Designing a Minibinder Against a DUF3298 Protein

The target is a DUF3298 domain-containing protein from Xanthomonadaceae, and the sequence used here may be just one of its domains.

Target sequence: MWLPGRGEMLTAERLVPSAEGWQVVARQVAEQLAASAQVRAIDGALSPQERKSLLDSALRMIDEGTGPDPANFAQFEPVPAPDGRIAALRFVFPPYQVGPYADGVQYAQVPAATLLPYVAGEYQALFVQ

Starting binder, 63 residues: QKEDEEGNEWVEDDGITYYFDGKQVRKLLEAFIKSVEEGDTSFFSERMIRIILKLLIKILKRQ

Computed backbone of the complex, before any changes:
Amino acid sequence: MWLPGRGEMLTAERLVPSAEGWQVVARQVAEQLAASAQVRAIDGALSPQERKSLLDSALRMIDEGTGPDPANFAQFEPVPAPDGRIAALRFVFPPYQVGPYADGVQYAQVPAATLLPYVAGEYQALFVQ
Amino acid sequence: QKEDEEGNEWVEDDGITYYFDGKQVRKLLEAFIKSVEEGDTSFFSERMIRIILKLLIKILKRQ
Repeated sequence: MWLPGRGEMLTAERLVPSAEGWQVVARQVAEQLAASAQVRAIDGALSPQERKSLLDSALRMIDEGTGPDPANFAQFEPVPAPDGRIAALRFVFPPYQVGPYADGVQYAQVPAATLLPYVAGEYQALFVQ
Repeated sequence: QKEDEEGNEWVEDDGITYYFDGKQVRKLLEAFIKSVEEGDTSFFSERMIRIILKLLIKILKRQ
């Protein structure tokens, strides 16, 4: 994520420097992606068993693609509040990382309140308090 | 899309915060109501049902 006021590229590892923080982020993201997968599965003209099978497959891929390694969360962008501070981070997952290729790019948002306990001190002021 | 913007919601359950755009909210609520009418909600996990109920409560409080 580019920080124009600081003239730097902020990486996931610098933003959240602790393993505990990545466990929290990974769980938040995995559960949100699972909920989104359930919403997508509703649209099929499929039997209940076929919907369950598609959902189970998506859930497995989510588990595999969202381990608590910052490399899995390398692509993210700010969701601005009206005052210009960060209200949430939107993580971007390329096709196939957290679902089948046909589902395309996937997104998950993690709110500032969830992130702040784990955000490095020098970056906390970027977020809505 | 305007529909997505007008119905966006944050919902908390078991320490997890969920974000849904307006399209997702409507789709989830409509599908759940239809499942109840048909007498089979087994597609929805207990967690998802709690999330749906919390979404309904937030919508009712705005009216």

The site lies along a target helix that includes Arg27, Gln28, Glu31, Gln32, Ala35, Gln38, Val39 and Ile42. Strand residues Ala88, Gln109 and Pro111 flank one end, and another target helix, bearing Arg51 and Leu55, flanks the other. Every structure and outcome here is computed, not measured in an assay.

Each step mutates the binder and is compared with the incumbent, the best design so far.

1. What happens with histidine in place of Tyr18, a strand residue lying against target Glu31, Gln32 and Ala35? Predicted affinity falls, and the starting design stays. His18 reaches only Glu31, while binder Trp10 slips off target Gln109 and Pro111. The smaller, more polar ring probably covers this stretch of helix less well.

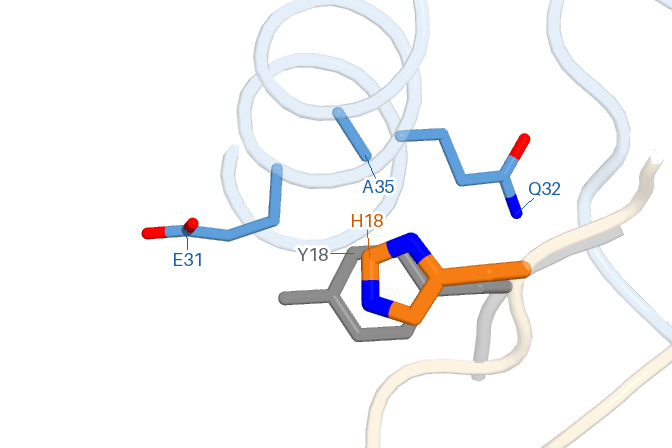
Histidine in place of Tyr18 near target Glu31, Gln32 and Ala35, with the old side chain gray, the new one orange and target residues blue. Here and below, any dashes link polar atoms that lie close in one sampled model; the text counts only contacts that most of the models share.

2. How does the binder fare with tyrosine in place of Trp10, phenylalanine in place of Tyr19, glutamate in place of Lys27 and leucine in place of Phe43? Trp10 touches target Ala88, Gln109 and Pro111, and Tyr19 also meets Gln109. Lys27 hydrogen-bonds to the backbone of target Val39, while Phe43 spans target Gln38, Ala41, Ile42, Arg51 and Leu55. The set is predicted to destabilize the complex greatly and is dropped. Tyr10 finds no lasting contact, Glu27 loses the hydrogen bond, and Leu43 covers less surface, though Phe19 adds target Gln32. Glutamate cannot donate a bond as lysine does, but the blame may lie with several mutations.

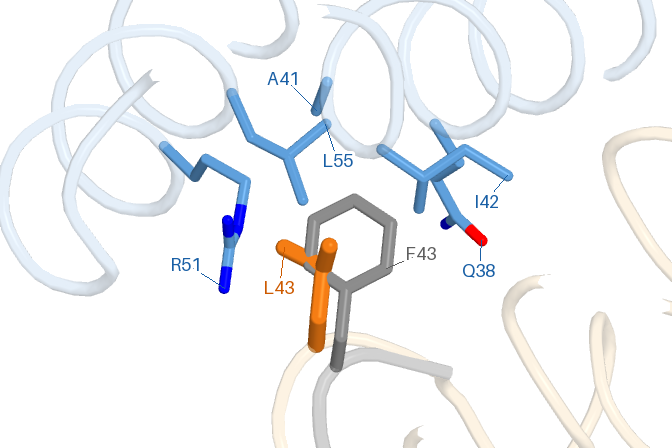
Leucine in place of Phe43, with target Gln38, Ala41, Ile42, Arg51 and Leu55.

3. What about glycine in place of Ala31 and valine in place of Phe43? Ala31, in the binder's first helix, rests on target Ile42, and Phe43 extends from a loop across the patch just described. The pair is predicted to boost binding and becomes the incumbent. Yet Gly31 only grazes Ile42, Val43 keeps just target Arg51, and binder Lys27 loses its hydrogen bond. The contacts do not explain the gain, and neither mutation can be credited alone.

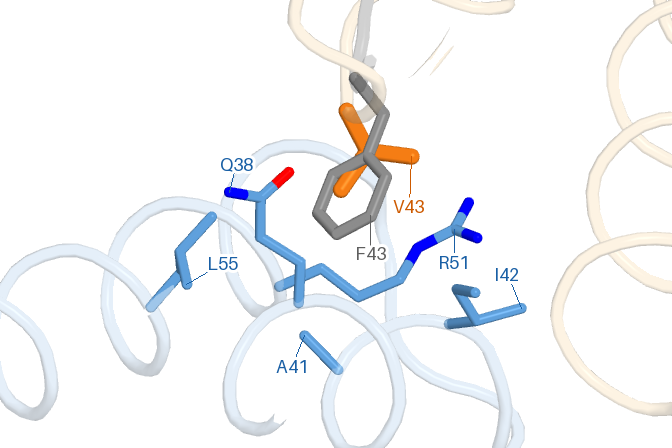
Valine in place of Phe43, with target Gln38, Ala41, Ile42, Arg51 and Leu55.

4. What follows from glutamine in place of Leu28, a helix residue that leans on target Val39? Predicted affinity falls steeply, so Leu28 stays. The variant cannot be placed reliably on the target. A polar amide is probably a poor partner for valine's hydrocarbon side chain, and it may also unsettle the binder's own packing.

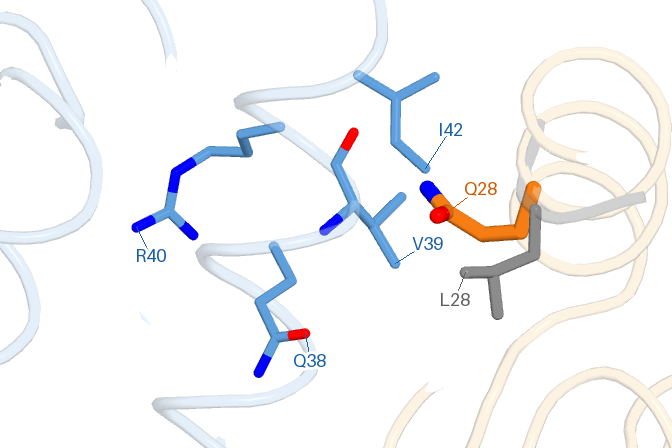
Glutamine in place of Leu28, overlaid on the earlier pose, with target Gln38, Val39, Arg40 and Ile42.

5. Suppose we put tyrosine in place of Trp10, glycine in place of Ile16, tryptophan in place of Thr17 and alanine in place of Lys58? Trp10 covers the target's strands, and Ile16 touches target Arg27, Gln28 and Glu31. Thr17 meets target Pro111 and makes backbone hydrogen bonds to Gln28 and Gln32, while Lys58 has no regular partner. These mutations are predicted to diminish binding sharply and are discarded. Trp17 preserves the contacts of threonine, but Tyr10 trades broad packing for a hydrogen bond to target Gln109, and Gly16 scarcely reaches Gln28. Lost nonpolar surface at positions 10 and 16 is a plausible cause.

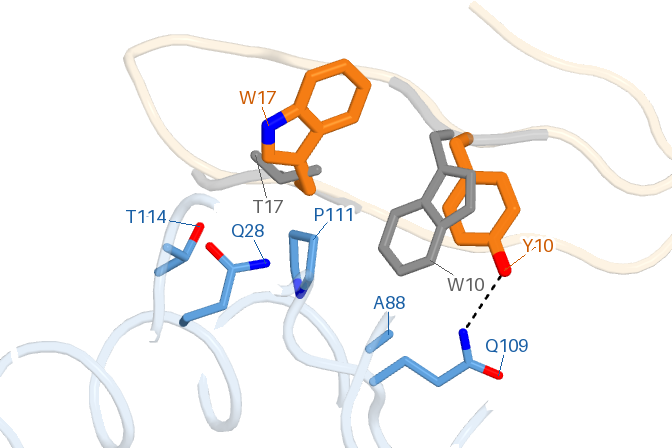
Tryptophan in place of Thr17 and tyrosine in place of Trp10, with target Gln28, Ala88, Gln109, Pro111 and Thr114.

6. What comes of leucine in place of Ile16, tryptophan in place of Thr17, serine in place of Glu46 and threonine in place of Arg47? The first two sit by target Gln28, as before. In the second helix, Glu46 has no steady partner and Arg47 just brushes target Glu31. Predicted affinity is about unchanged, and the incumbent stands. Leu16 still covers target Gln28 and Glu31, Trp17 keeps Pro111 and the backbone bond to Gln28, and the other two stay clear. This suggests that Trp17 was not the main trouble in step 5.

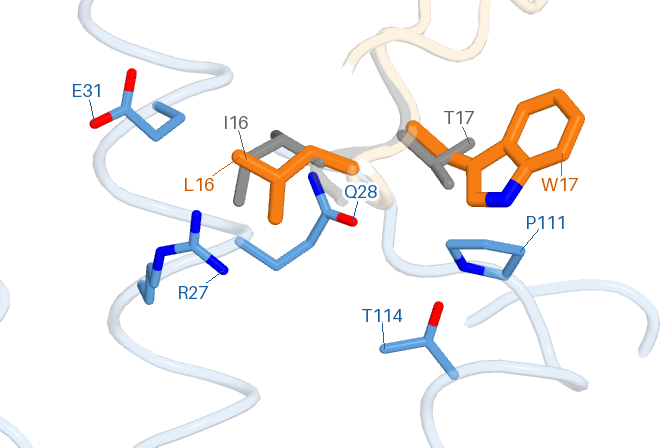
Tryptophan in place of Thr17 and leucine in place of Ile16, with target Arg27, Gln28, Glu31, Pro111 and Thr114.

7. How do serine in place of Tyr18, serine in place of Phe44, valine in place of Ser45 and leucine in place of Met48 play out? Tyr18 lies along the target helix, Phe44 touches target Ile42, Ser45 skims Gln38, and Met48 meets Ala35 and Gln38. Together they are predicted to destabilize the complex severely, and none is kept. No dependable binding arrangement emerges. Replacing two aromatic rings with small polar groups probably strips away too much packing, though no mutation is isolated.

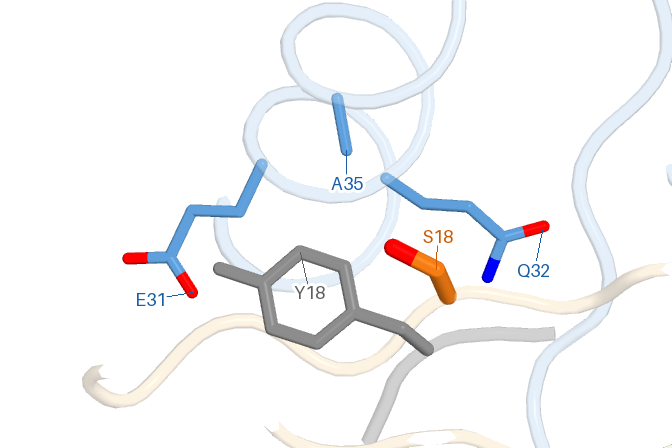
Serine in place of Tyr18, with target Glu31, Gln32 and Ala35.

8. What if we try tyrosine in place of Asp14, proline in place of Ile16, leucine in place of Tyr18 and valine in place of Gln24? Asp14 makes a backbone hydrogen bond to target Arg27, Ile16 and Tyr18 flank target Glu31, and Gln24 bonds to target Ser36 and touches Val39. The combination is predicted to diminish binding and is set aside. The binder shifts, leaving Tyr14 and Leu18 without lasting contacts. Pro16 has only a backbone bond to target Gln28, and Val24 moves to Ala35. The binder's strand seems to have lost its side-chain fit against the helix.

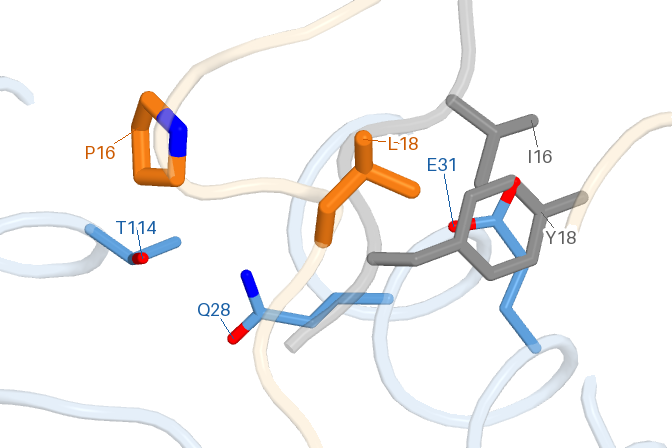
Proline in place of Ile16 and leucine in place of Tyr18, with the old binder overlaid on the new pose near target Gln28, Glu31 and Thr114.

9. What do we get from serine in place of Thr17, phenylalanine in place of both Tyr18 and Tyr19, and leucine in place of Met48? The three strand residues touch target Pro111, the Glu31 to Ala35 stretch and Gln109, respectively, while Met48 meets Ala35 and Gln38. Predicted affinity rises, and all four enter the incumbent. The strand keeps its contacts, and Leu48 retains only Gln38, so the contacts offer no clear reason. The rings evidently can pack without their hydroxyl groups, but the gain belongs to the set.

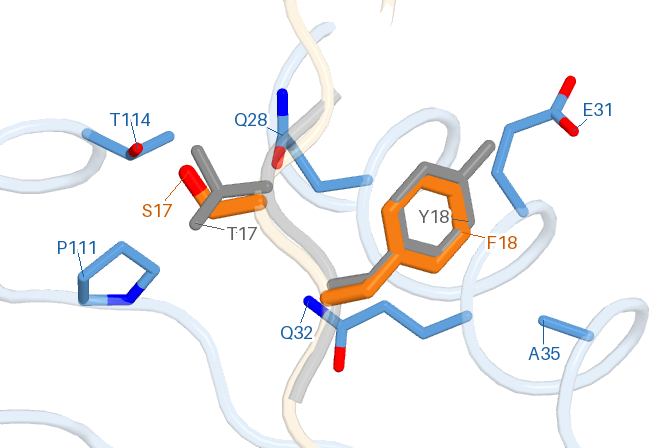
Serine in place of Thr17 and phenylalanine in place of Tyr18, with target Gln28, Glu31, Gln32, Ala35, Pro111 and Thr114.

10. How does the complex respond to tryptophan in place of Lys27 and phenylalanine in place of Val43? Lys27 lies against target Val39 and Ile42, and Val43 now touches Ala41. The pair is predicted to destabilize the complex and is not retained. Phe43 recovers its original broad contacts and Trp27 meets target Val39 and Asp43, but binder Ser45 loses a hydrogen bond to target Gln38. The added bulk may disturb the loop's fit, although either mutation could be responsible.

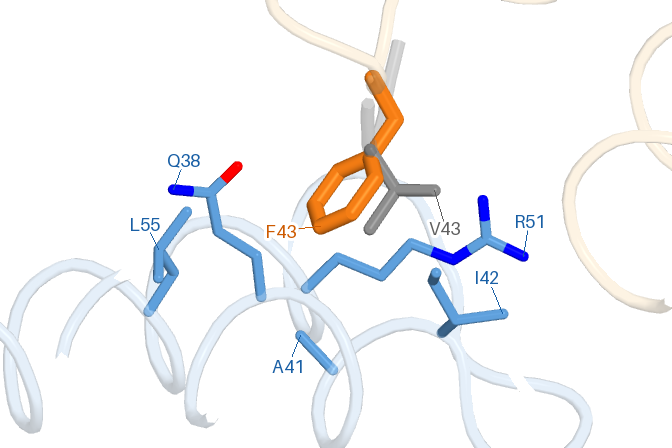
Phenylalanine in place of Val43, with target Gln38, Ala41, Ile42, Arg51 and Leu55.

11. What is the effect of arginine in place of Lys61, near the end of the second helix and without a steady target contact? Predicted binding holds level, and Lys61 remains. Arginine keeps the positive charge and likewise finds no partner, so the interface probably has little to register.

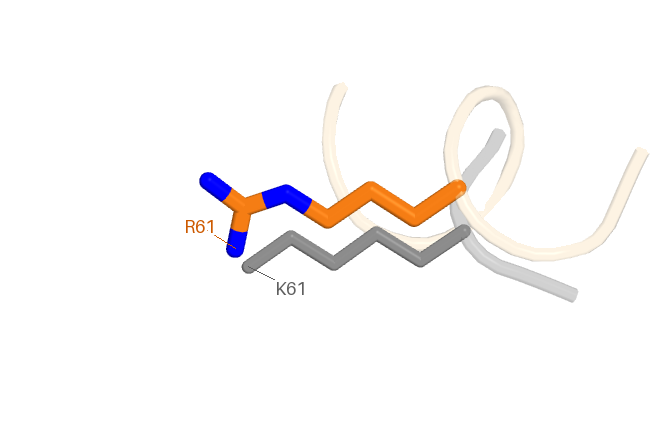
Arginine in place of Lys61, with no target residue near enough to draw.

12. And leucine in place of Ser42, a loop residue that also lacks a steady target contact? This mutation is predicted to stabilize the complex and joins the incumbent. Leu42 reaches target Gln49 and Lys52, probably using the hydrocarbon portions of these polar side chains. Binder Asp40 also meets target Pro48, and Lys27 regains its bond to the Val39 backbone, although Gln24 loses its bond to Ser36. The longer side chain appears to extend the interface along the target's neighboring helix.

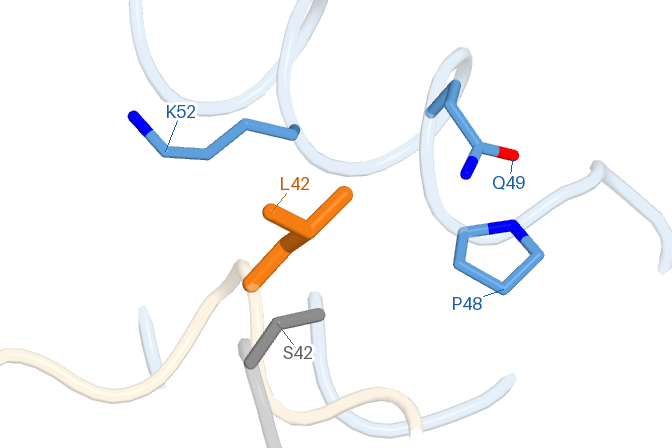
Leucine in place of Ser42, with target Pro48, Gln49 and Lys52.

13. What changes with tyrosine in place of Phe19, which touches target Gln109 and bonds through its backbone to Gln32? Predicted affinity stays much the same, and Phe19 is kept. Tyr19 makes the same contacts, so the hydroxyl seems to matter little.

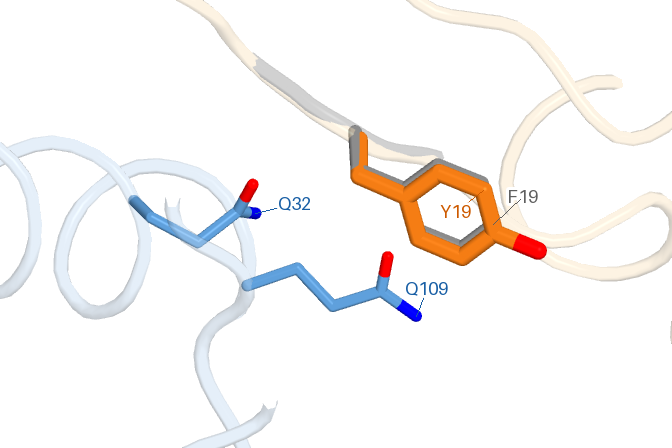
Tyrosine in place of Phe19, with target Gln32 and Gln109.

14. Where do arginine in place of Phe18, tyrosine in place of Val43, leucine in place of Phe44 and isoleucine in place of Leu48 lead? Phe18 covers target Glu31, Gln32 and Ala35, and Val43 by now touches Ala41, Ile42, Lys52 and Leu55. Phe44 meets target Ile42, and Leu48 meets Gln38. The set is predicted to diminish binding greatly and is dropped. The variant's position on the target becomes uncertain. Arginine might in principle pair with Glu31, but as in step 7, losing the rings at 18 and 44 is a likely cost.

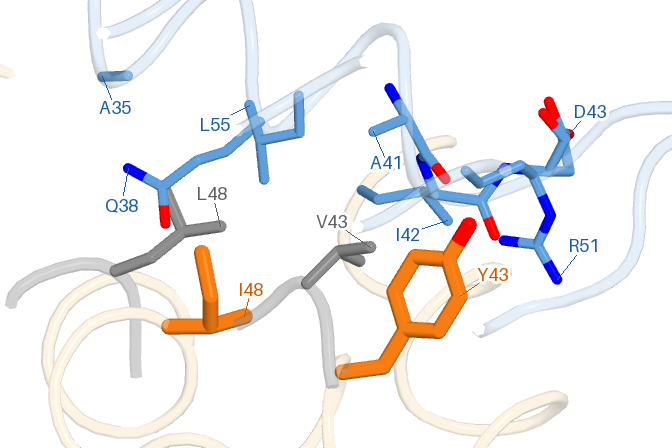
Tyrosine in place of Val43 and isoleucine in place of Leu48, overlaid on the earlier pose, with target Ala35, Gln38, Ala41, Ile42, Asp43, Arg51 and Leu55.

15. What results from tyrosine in place of Ser35, a first-helix residue at the fringe of target Ile42? Predicted affinity falls, so serine stays. Tyr35 makes no lasting contact, Lys27 loses its bond to target Val39, and Val43 leaves target Lys52, although binder Asp40 gains a salt bridge to target Arg51. The large ring may nudge its neighbors without supplying any packing itself.

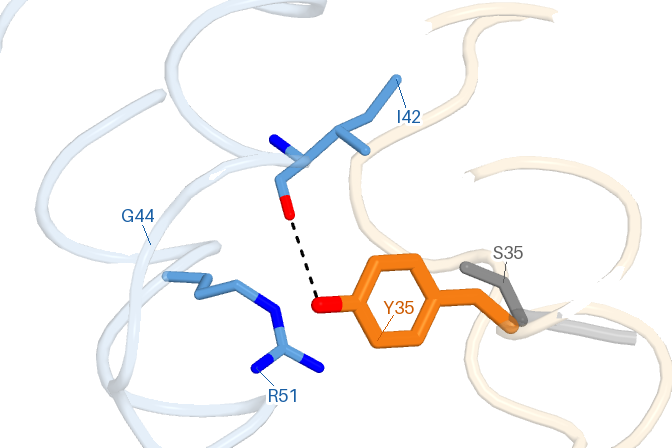
Tyrosine in place of Ser35, with target Ile42, Gly44 and Arg51.

16. What happens with arginine in place of Phe19 and phenylalanine in place of Arg47? Phe19 meets target Gln32 and Gln109, while Arg47 now forms a salt bridge with target Glu31, close to the like-charged Arg27. The pair is predicted to diminish binding, and the incumbent stays. Arg19 keeps the old contacts and Phe47 finds target Ala35, but the binder shifts, parting Trp10 from target Ala88 and Lys27 from target Asp43. The lost salt bridge to Glu31 may contribute, though Arg47 was replaced without apparent cost in step 6, when it made little contact.

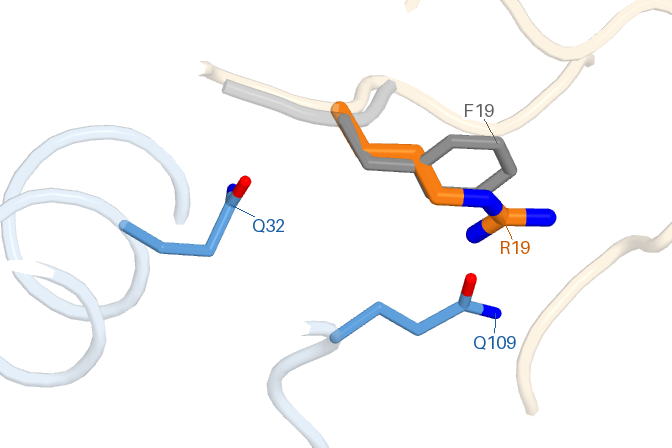
Arginine in place of Phe19, with target Gln32 and Gln109.

The best design is the one from step 12, with a confidently modelled interface and predicted binding far above the start. It carries Ser17, Phe18, Phe19, Gly31, Leu42, Val43 and Leu48.

Final sequence: QKEDEEGNEWVEDDGISFFFDGKQVRKLLEGFIKSVEEGDTLVFSERLIRIILKLLIKILKRQ

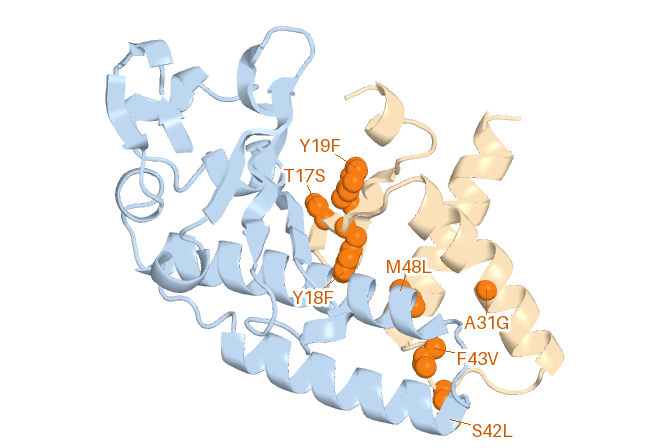
The final complex, with the target pale blue, the binder pale orange and side chains that differ from the start as orange spheres.

The predictions favor a binder strand that hydrogen-bonds through its backbone to target Gln28 and Gln32, with isoleucine or leucine at position 16, phenylalanine or tyrosine at 18 over target Glu31 to Ala35, and either ring at 19 beside target Gln109. They favor nonpolar Leu28 against target Val39 and Leu42 reaching target Gln49 and Lys52. On evidence from combined mutations, they also favor Trp10 on the target's strands, Lys27 by target Val39 and Asp43, and compact Val43 with aromatic Phe44 around target Ile42. They count against a polar residue at 28, losing the six-membered aromatic ring at 18, and a bulky ring at 35.